The target is a TnsA-like heteromeric transposase endonuclease subunit from Actinomycetes, possibly a single domain of it.

Target sequence: MAVRGLLETEARFVSAEGEVVSTQVRHVDGDRAVHGLPVRRIRSFAGQRNYSGLFWSVTTGGHVWYESLLELDRLWLADFDPEVVWIASQPVYLTGMDVAVRRRHTPDLLLKRRDGGFLVVDVKPEKFARLREVAEVFDWTGRVCSARGWRYEVWCGASATLLANVRWISSARRTELIDRAALDAVTSVGEAGMTIAEIWRAASSVVAEPLVKPAVMHLLWTHSWETELSVPLSGQSRITSVTGAP

Starting nanobody, numbered sequentially along the chain: QVQLVESGGGSVQAGGSLRLSCAASGYTSLRYTYGWFRQAPGKEREGVAALRVLTGTTYYADSVKGRFTVSLDNAKNTVYLQMNSLKPEDTALYYCAAVKRDISDELDPSEYDYWGQGTQVTVSA

This is the structural model for those sequences.
Amino acid sequence: MAVRGLLETEARFVSAEGEVVSTQVRHVDGDRAVHGLPVRRIRSFAGQRNYSGLFWSVTTGGHVWYESLLELDRLWLADFDPEVVWIASQPVYLTGMDVAVRRRHTPDLLLKRRDGGFLVVDVKPEKFARLREVAEVFDWTGRVCSARGWRYEVWCGASATLLANVRWISSARRTELIDRAALDAVTSVGEAGMTIAEIWRAASSVVAEPLVKPAVMHLLWTHSWETELSVPLSGQSRITSVTGAP
Amino acid sequence: QVQLVESGGGSVQAGGSLRLSCAASGYTSLRYTYGWFRQAPGKEREGVAALRVLTGTTYYADSVKGRFTVSLDNAKNTVYLQMNSLKPEDTALYYCAAVKRDISDELDPSEYDYWGQGTQVTVSA
Repeated sequence: MAVRGLLETEARFVSAEGEVVSTQVRHVDGDRAVHGLPVRRIRSFAGQRNYSGLFWSVTTGGHVWYESLLELDRLWLADFDPEVVWIASQPVYLTGMDVAVRRRHTPDLLLKRRDGGFLVVDVKPEKFARLREVAEVFDWTGRVCSARGWRYEVWCGASATLLANVRWISSARRTELIDRAALDAVTSVGEAGMTIAEIWRAASSVVAEPLVKPAVMHLLWTHSWETELSVPLSGQSRITSVTGAP
Repeated sequence: QVQLVESGGGSVQAGGSLRLSCAASGYTSLRYTYGWFRQAPGKEREGVAALRVLTGTTYYADSVKGRFTVSLDNAKNTVYLQMNSLKPEDTALYYCAAVKRDISDELDPSEYDYWGQGTQVTVSA
């Protein structure tokens, strides 16, 4: 199937205003699609299926639907990722030909990147992503995305430690809940190489102790400070980078 | 400022396997992207595989998909390239590279700021 045939793939999305738009992939406006609504009804069927729910995203300032806990994990990473500027779930229903086979697929996520590009994400446990029928649909989806100039990812999970750390620092992701004086204090005393405990202690001489930890977590959330997240985050964690350091 | 040292190169017969390692030292970050690149004699350096640290997302050149796997051991700050089903055309000097900024093409060598010295891989027919 030539690139021209892949670009003729039908794409259906729902605009922010609720309009159903059906067009060829070559004509899809990525900004309209990423700000749109999910193309299919979210199922909350109990029993034998995965959980569905709403994830509050600071990136979008709104809720994003998910249909599994693995999708929720990917949303946490998307919300934390400084290179992601918008997040949509179930962004588009694709229908088209993969050589002689008719394919249909709704990717799980569409992410707008800071560079203006788009990333399509399918979320699947690795075991199931390797099943022939699933892999063939993902391969076709990836070729359609590539033809459109969009990136494509099949995401199978991240380490439990990383995810736990990201969820923990997420408690401080809302800027409006962070005490300004505490933020100024930790920023003033914090340097690369210091442990969180050392910064906490130094800043607590200036502002009330309970206000300091959320300010530290906020700086980690915004990537103004960085630390190793492959091990459990603790007071012994060292700040490895501060924004503006070479 | 990250420093990169590759190891694990060598000679192998076609169909064989090698595992390259890239030890990263100095300041590391979740915002790094690590890439593996190769340069055969008389050819330009080309992207082979890459990994974004934050999400674990991987990227592969079409010529190596299904045969090569890039991975990261965060505890050791070491990036691996597992190369299976090696072919003579995989013969090249392999480099590890890193960048700490948003880039648009993880397999484009011009996007990377930090480079290792390279390790030679030779695949005999």

All structures here, and all judgments of whether a change helps, harms or preserves binding, come from computation rather than measurement.

Q: What does L54F+K100R+I103S do to the starting nanobody?

A: The mutant is predicted to bind worse. In the parent, CDR2's L54 rests against target F80 and D81, while in CDR3, K100 forms a salt bridge with target E226 and the I103 backbone hydrogen-bonds to target R113. The mutant has no reliable pose, so the responsible change is unclear. The starting design remains the parent.

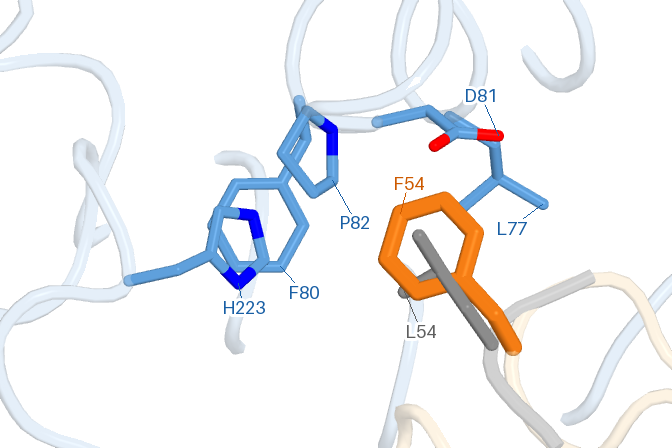
L54F is shown near target F80 and D81, with the old side chain gray, the new one orange and target residues blue. Only one of the repeated predictions is pictured each time, with dashes for its possible hydrogen bonds; some don't hold up in repeat predictions, and the text doesn't count them.

Q: How does T28N+L30Q+G56E fare?

A: The modelled interface improves greatly. In CDR2, G56 had no stable contact, whereas E56 packs against target A158 and L162 and hydrogen-bonds to the backbone and side chain of target S159. The binder's T55 also gains packing with target L77. In CDR1, Q30 keeps leucine's contact with target L229, and position 28 goes from grazing target T240 to grazing E226. E56 is the likeliest contributor, though it is not tested alone. This mutant becomes the parent.

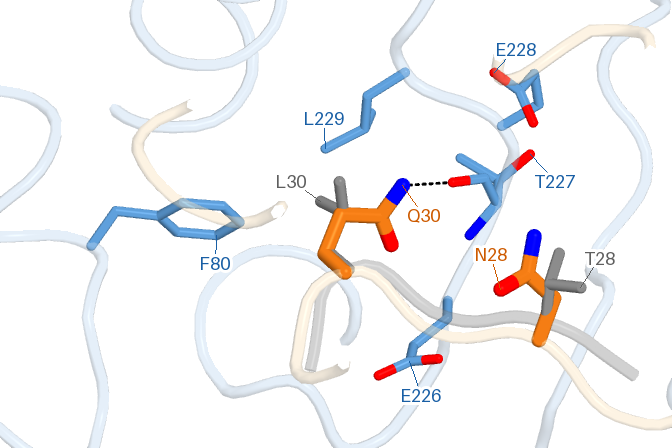
L30Q and T28N are shown by target E226, T227, E228 and L229.

Q: What happens with N28T+K100F+S104W?

A: Predicted binding is sharply reduced, and the mutant cannot be placed with confidence. In this parent, N28 only brushes target E226, K100 has no lasting contact, and CDR3's S104 makes a backbone hydrogen bond to target R151. Two large aromatic rings might disturb the loop, but these sparse contacts do not explain the loss.

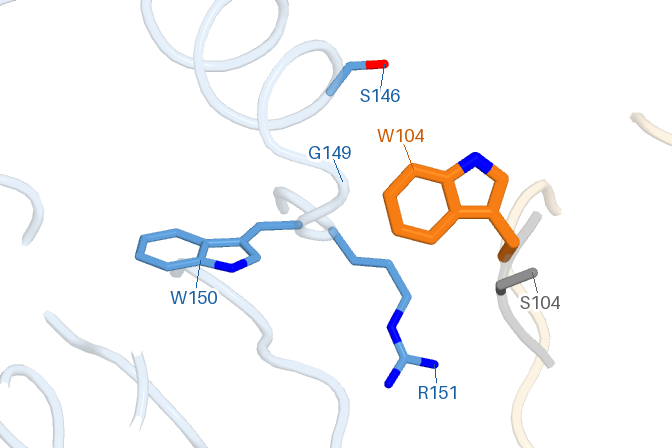
S104W is shown near target G149, W150 and R151.

Q: What about E56T+T57L+E106W?

A: This mutant is predicted to bind much worse and has no dependable pose. The parent's E56 hydrogen-bonds to target S159, its T57 to target E153, and CDR3's E106 forms a salt bridge with target R151. Threonine is shorter than glutamate, leucine lacks a hydroxyl and tryptophan has no charge, so all these polar links are at risk together.

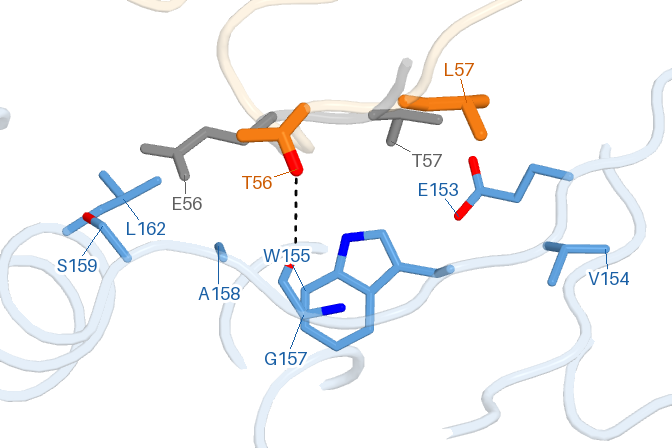
E56T and T57L are shown with target E153, W155, A158, S159 and L162.

Q: What is the effect of S104W+E106L?

A: Predicted binding is essentially unchanged, and the parent stays. Binder position 104 trades its backbone hydrogen bond to target R151 for packing against target G117 and G149. L106 packs on R151 in place of the salt bridge, and the binder's R52 gains a salt bridge with target D81. Gains and losses may cancel, and neither tryptophan at 104 nor loss of the charge at 106 is necessarily harmful.

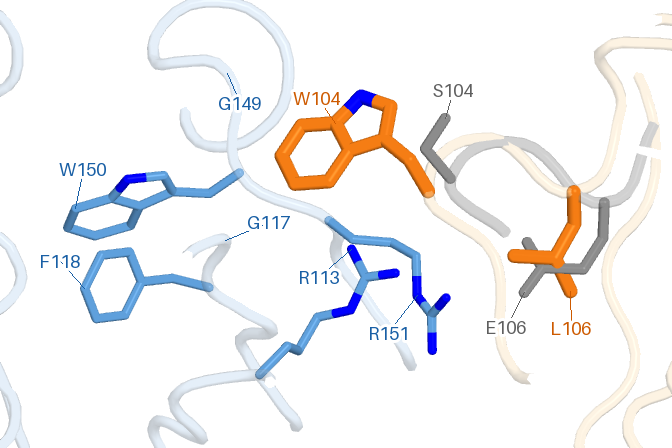
S104W and E106L are shown near target G117, G149 and R151.

Q: Where does Q30N+E56G+S110G lead?

A: The modelled interface deteriorates. N30 keeps its packing on target L229 and adds hydrogen bonds involving target E226 and T227, while CDR3's position 110 has no stable contact before or after. G56, however, gives up glutamate's hold on target A158, S159 and L162. That is the most plausible cause, and the parent keeps E56.

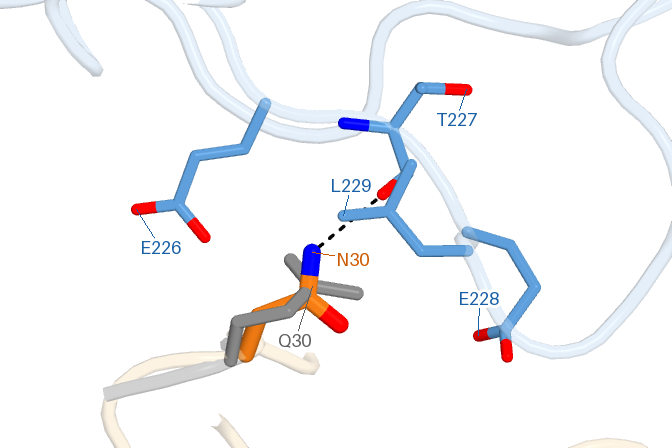
Q30N is shown beside target E226, T227 and L229.

Q: How does T55S+E56D compare with the parent?

A: It is predicted to impair binding severely, leaving no trustworthy pose. Each change keeps the functional group but removes a carbon. Serine lacks the methyl that may help T55 pack on target L77, and aspartate may not reach target S159 as E56 does. Side-chain shape and length appear to matter in this part of CDR2.

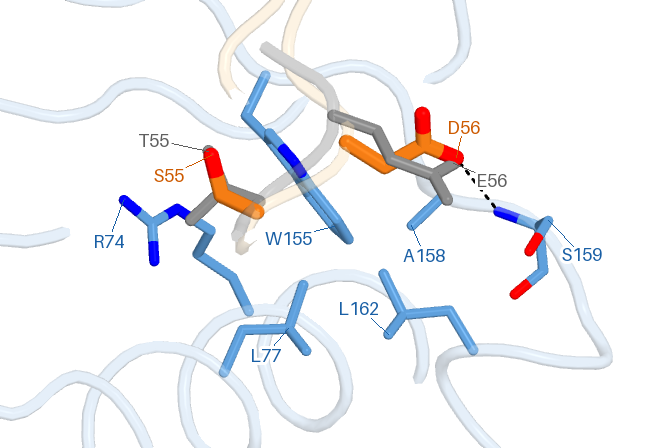
T55S and E56D are shown with target L77, W155, S159 and L162.

Q: What comes of L54W+T55P+Y59F?

A: Predicted binding falls steeply, and no convincing pose emerges. Tryptophan may crowd the place where L54 meets target F80 and D81. Proline restricts the backbone and removes its NH where T55 makes a backbone hydrogen bond to target W155. Y59, also in CDR2, only skims target R151 and E153, so its hydroxyl seems a lesser suspect.

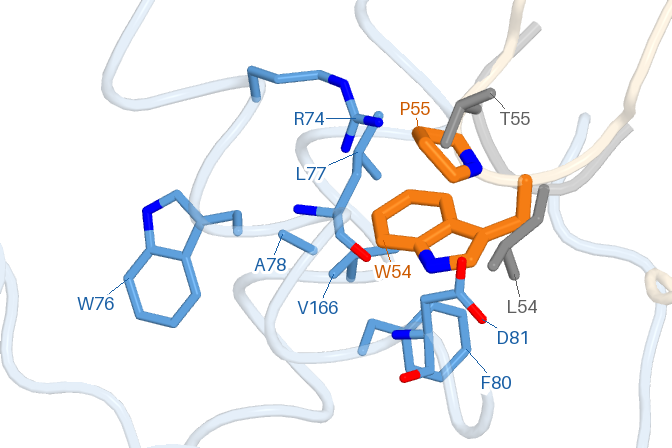
L54W and T55P, overlaid on the parent's pose, are shown near target L77, F80 and D81.

Q: And S29Q+L54D?

A: The mutant is predicted to bind far worse, with its position on the target unresolved. CDR1's S29 hydrogen-bonds to target E226, a geometry that the longer glutamine may not reproduce. Aspartate at 54 would put a negative charge beside target D81 and lose leucine's nonpolar surface against F80. Either change could be responsible.

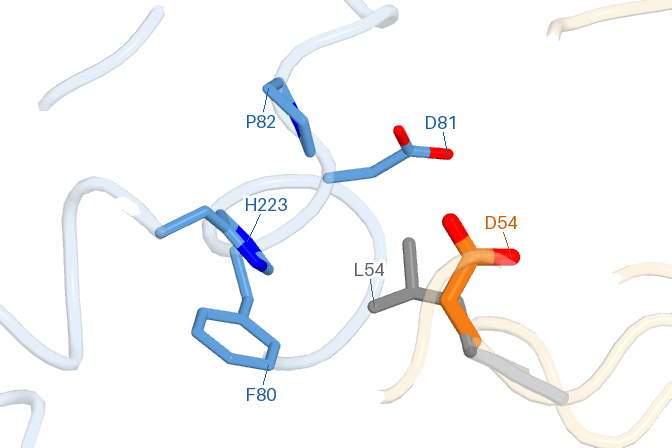
L54D, overlaid on the parent's pose, is shown beside target F80 and D81.

Q: What does Y27D+E56Q+D102N do?

A: The modelled interface deteriorates markedly. CDR1's Y27 packs on and hydrogen-bonds to target S241, whereas D27 holds no stable contact. Q56 keeps the packing and the bond to the backbone of target S159 but loses the bond to its side chain. In CDR3, N102 still packs on target E83 but loses the salt bridge with R113. Removing D102's charge near target E83 and D115 evidently does not make up for these losses.

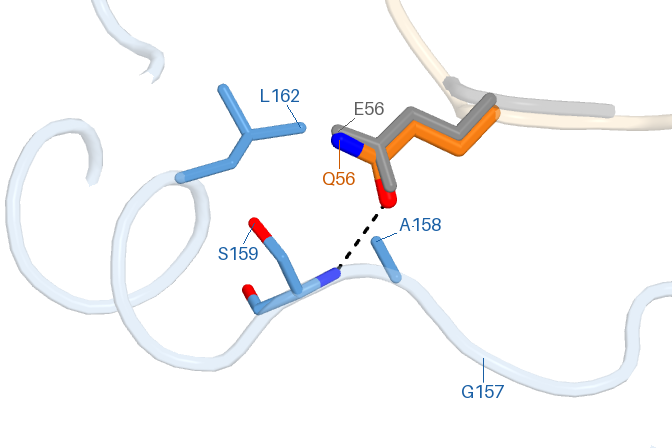
E56Q is shown with target A158, S159 and L162.

Q: How does N28D+L54F+K100M turn out?

A: Predicted binding is greatly reduced, and the pose is uncertain. D28 would bring a negative charge near target E226, which N28 just grazes, and M100 replaces a lysine with no stable contact in this parent. L54F again appears in a poorer mutant, suggesting that an aromatic ring fits less well than leucine against target F80 and D81, though other changes accompany it both times.

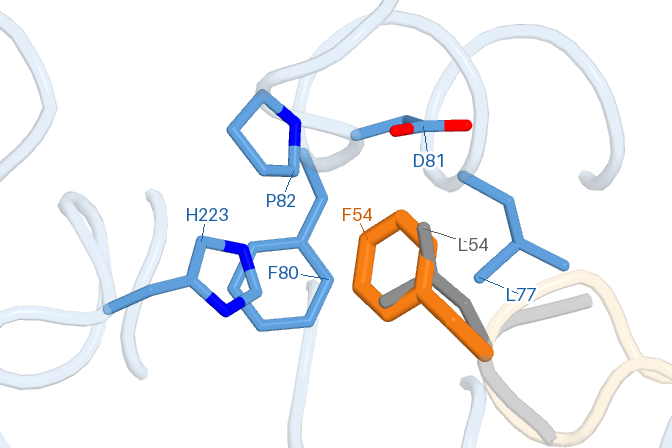
L54F, overlaid on the parent's pose, is shown near target L77, F80 and D81.

Q: What follows from Y27H+E56M?

A: These changes are predicted to impair binding strongly. H27 loses tyrosine's contacts with target S241. M56 still packs on target A158 but loses L162 and the hydrogen bonds to S159. Methionine is long enough, so the result is consistent with position 56 needing polar atoms as well as reach.

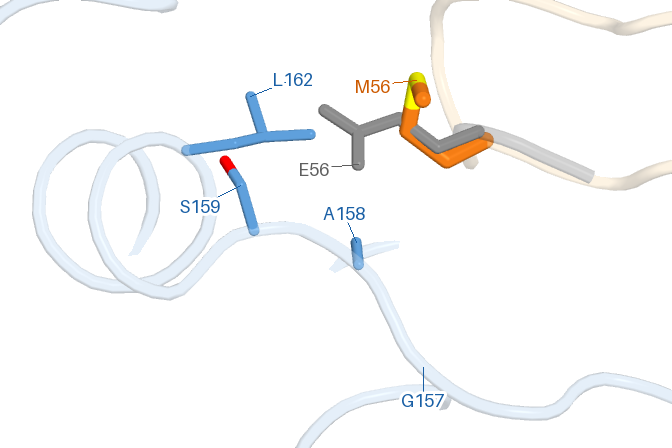
E56M is shown with target A158, S159 and L162.

Q: What about Y27F+T55G?

A: The mutant is predicted to bind much worse. F27 lacks only tyrosine's hydroxyl, yet keeps no stable contact with target S241. G55 loses threonine's packing on target L77 and its backbone hydrogen bond to W155, merely brushing that surface, perhaps because glycine loosens the loop. A new hydrogen bond from the binder's N28 to the backbone of target T240 does not compensate.

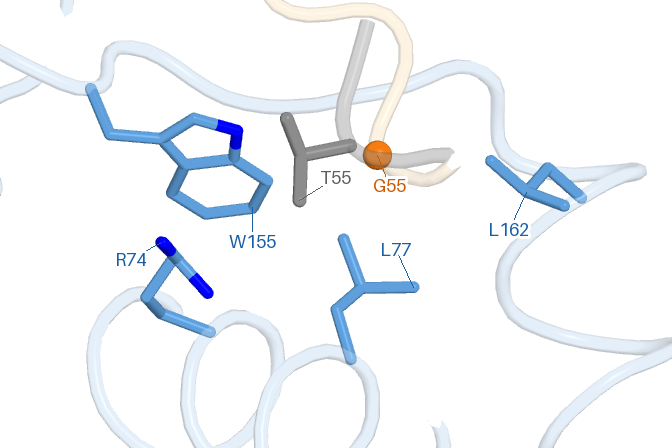
T55G is shown near target L77, W155 and L162.

Q: How does Y27N+K100L fare?

A: Predicted binding is reduced. N27 only grazes target T240 and S241, and L100, like the lysine it replaces, has no lasting contact. Elsewhere, the binder's Q30 gains a backbone hydrogen bond to target E226 and its R52 pairs with target D81. Losing tyrosine's packing and hydrogen bond is the most visible explanation, and the parent is retained.

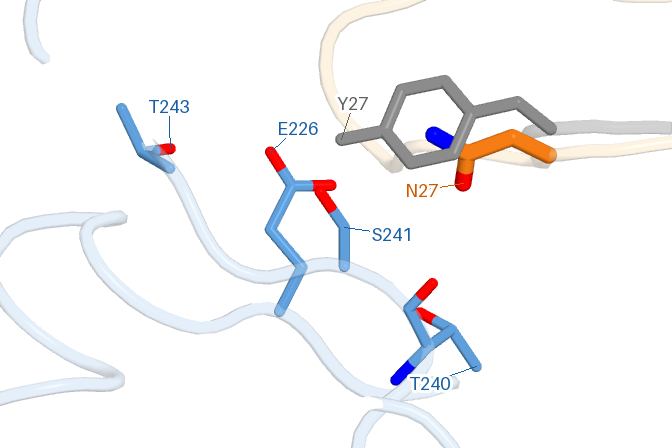
Y27N is shown near target T240 and S241.

Q: What is the effect of I103P+E106L?

A: The mutant is predicted to bind far better. I103 made a backbone hydrogen bond to target R151, while P103 makes them to both R113 and R151, and the binder's D102 adds one to R113. Proline may hold CDR3 so that its carbonyls face these arginines. L106 exchanges the salt bridge to R151 for packing.

The binder's R52 also pairs with target D81, but it did so in poorer mutants too. Because E106L gave no gain alongside S104W, proline is the likelier driver, although neither change is isolated. This mutant becomes the parent.

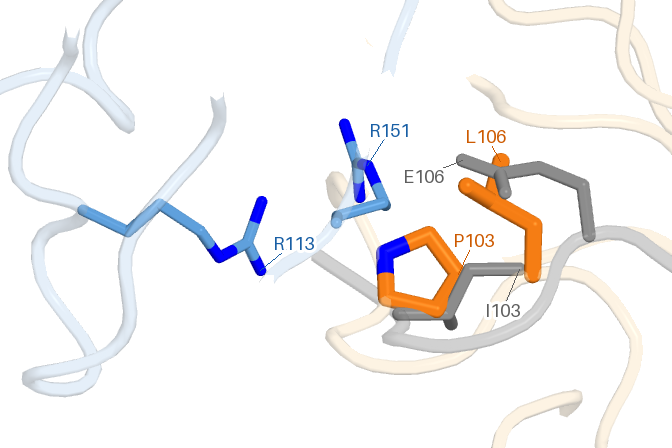
I103P and E106L are shown with target R113 and R151.

Q: What happens with R52M+T55D?

A: The modelled interface deteriorates badly, and no credible pose remains. Methionine at CDR2's position 52 removes a like charge near target R151, but also the salt bridge with D81. Aspartate at 55 would set a charge against the nonpolar target L77, where threonine packs. Both are plausible costs.

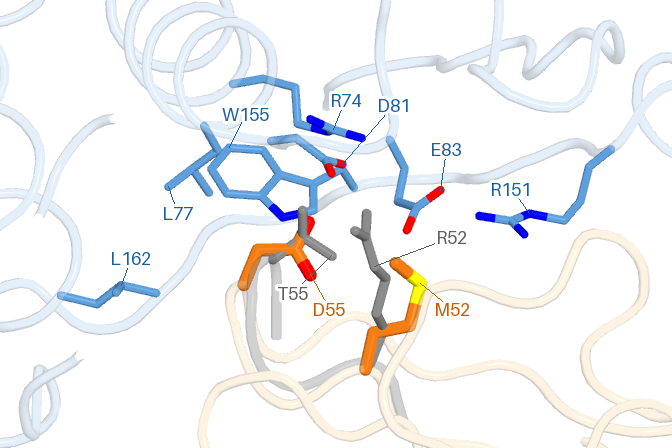
R52M and T55D, overlaid on the parent's pose, are shown near target L77, D81, R151 and W155.

Q: Where does T57S+S104W lead?

A: Predicted binding stays about the same. S57 preserves threonine's hydrogen bond and packing with target E153, suggesting that the hydroxyl suffices. W104 packs on target D115 and G117, where serine made only glancing contact, and the binder's Y59 gains a hydrogen bond to target R151. The binder's D102 now lies near the like-charged target D81, which may offset these gains. The parent stays.

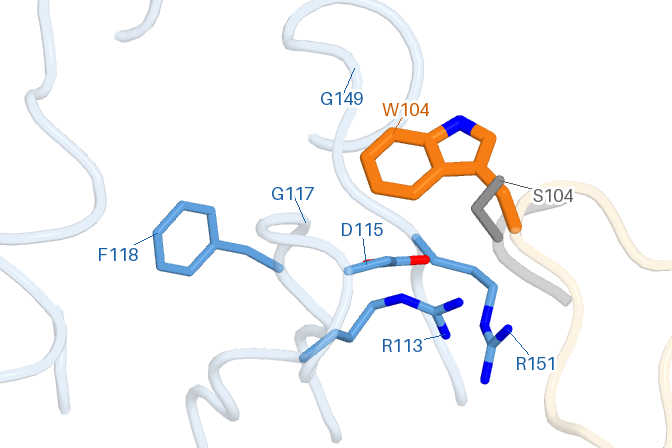
S104W is shown near target R113, D115, G117 and R151.

Q: Which design is best overall?

A: The one carrying T28N+L30Q+G56E+I103P+E106L, which is predicted to bind far better than the starting nanobody and has a confidently modelled interface.

Its sequence is: QVQLVESGGGSVQAGGSLRLSCAASGYNSQRYTYGWFRQAPGKEREGVAALRVLTETTYYADSVKGRFTVSLDNAKNTVYLQMNSLKPEDTALYYCAAVKRDPSDLLDPSEYDYWGQGTQVTVSA

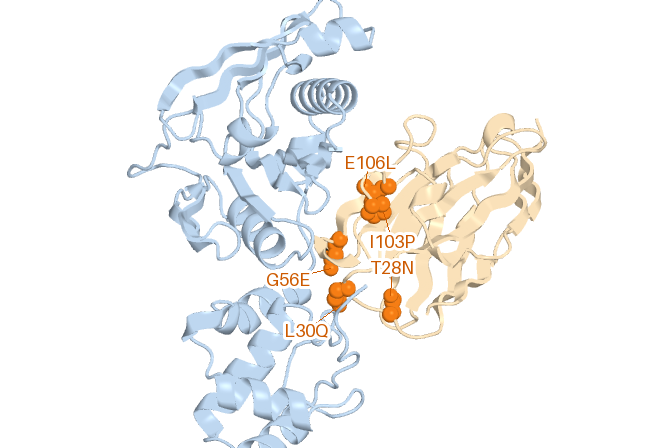
The final complex is shown with the target pale blue, the binder pale orange and the side chains that differ from the start as orange spheres.

Q: What does this target want from a binder?

A: The predictions favor a closely fitted CDR2. That means leucine at 54 against target F80 and D81, threonine at 55 against L77 and W155, and glutamate at 56 reaching S159 while packing on A158 and L162. A small hydroxyl side chain at 57 suits target E153, and arginine at 52 pairs with target D81.

In CDR3, they favor aspartate at 102 and proline at 103, presenting charge and backbone carbonyls to target R113 and R151. Leucine serves at 106, and 104 tolerates serine or tryptophan. Lysine at 100 pairs with target E226 in the final model, though not in every parent. In CDR1, tyrosine at 27 engages target T240 and S241, S29 and R31 meet target E226, and Q30 packs on target L229.

The predictions argue against aromatic or acidic residues at 54, shortening or neutralizing E56, and replacing Y27, T55 or K100. Every change was made in combination, so these single-position preferences remain inferences.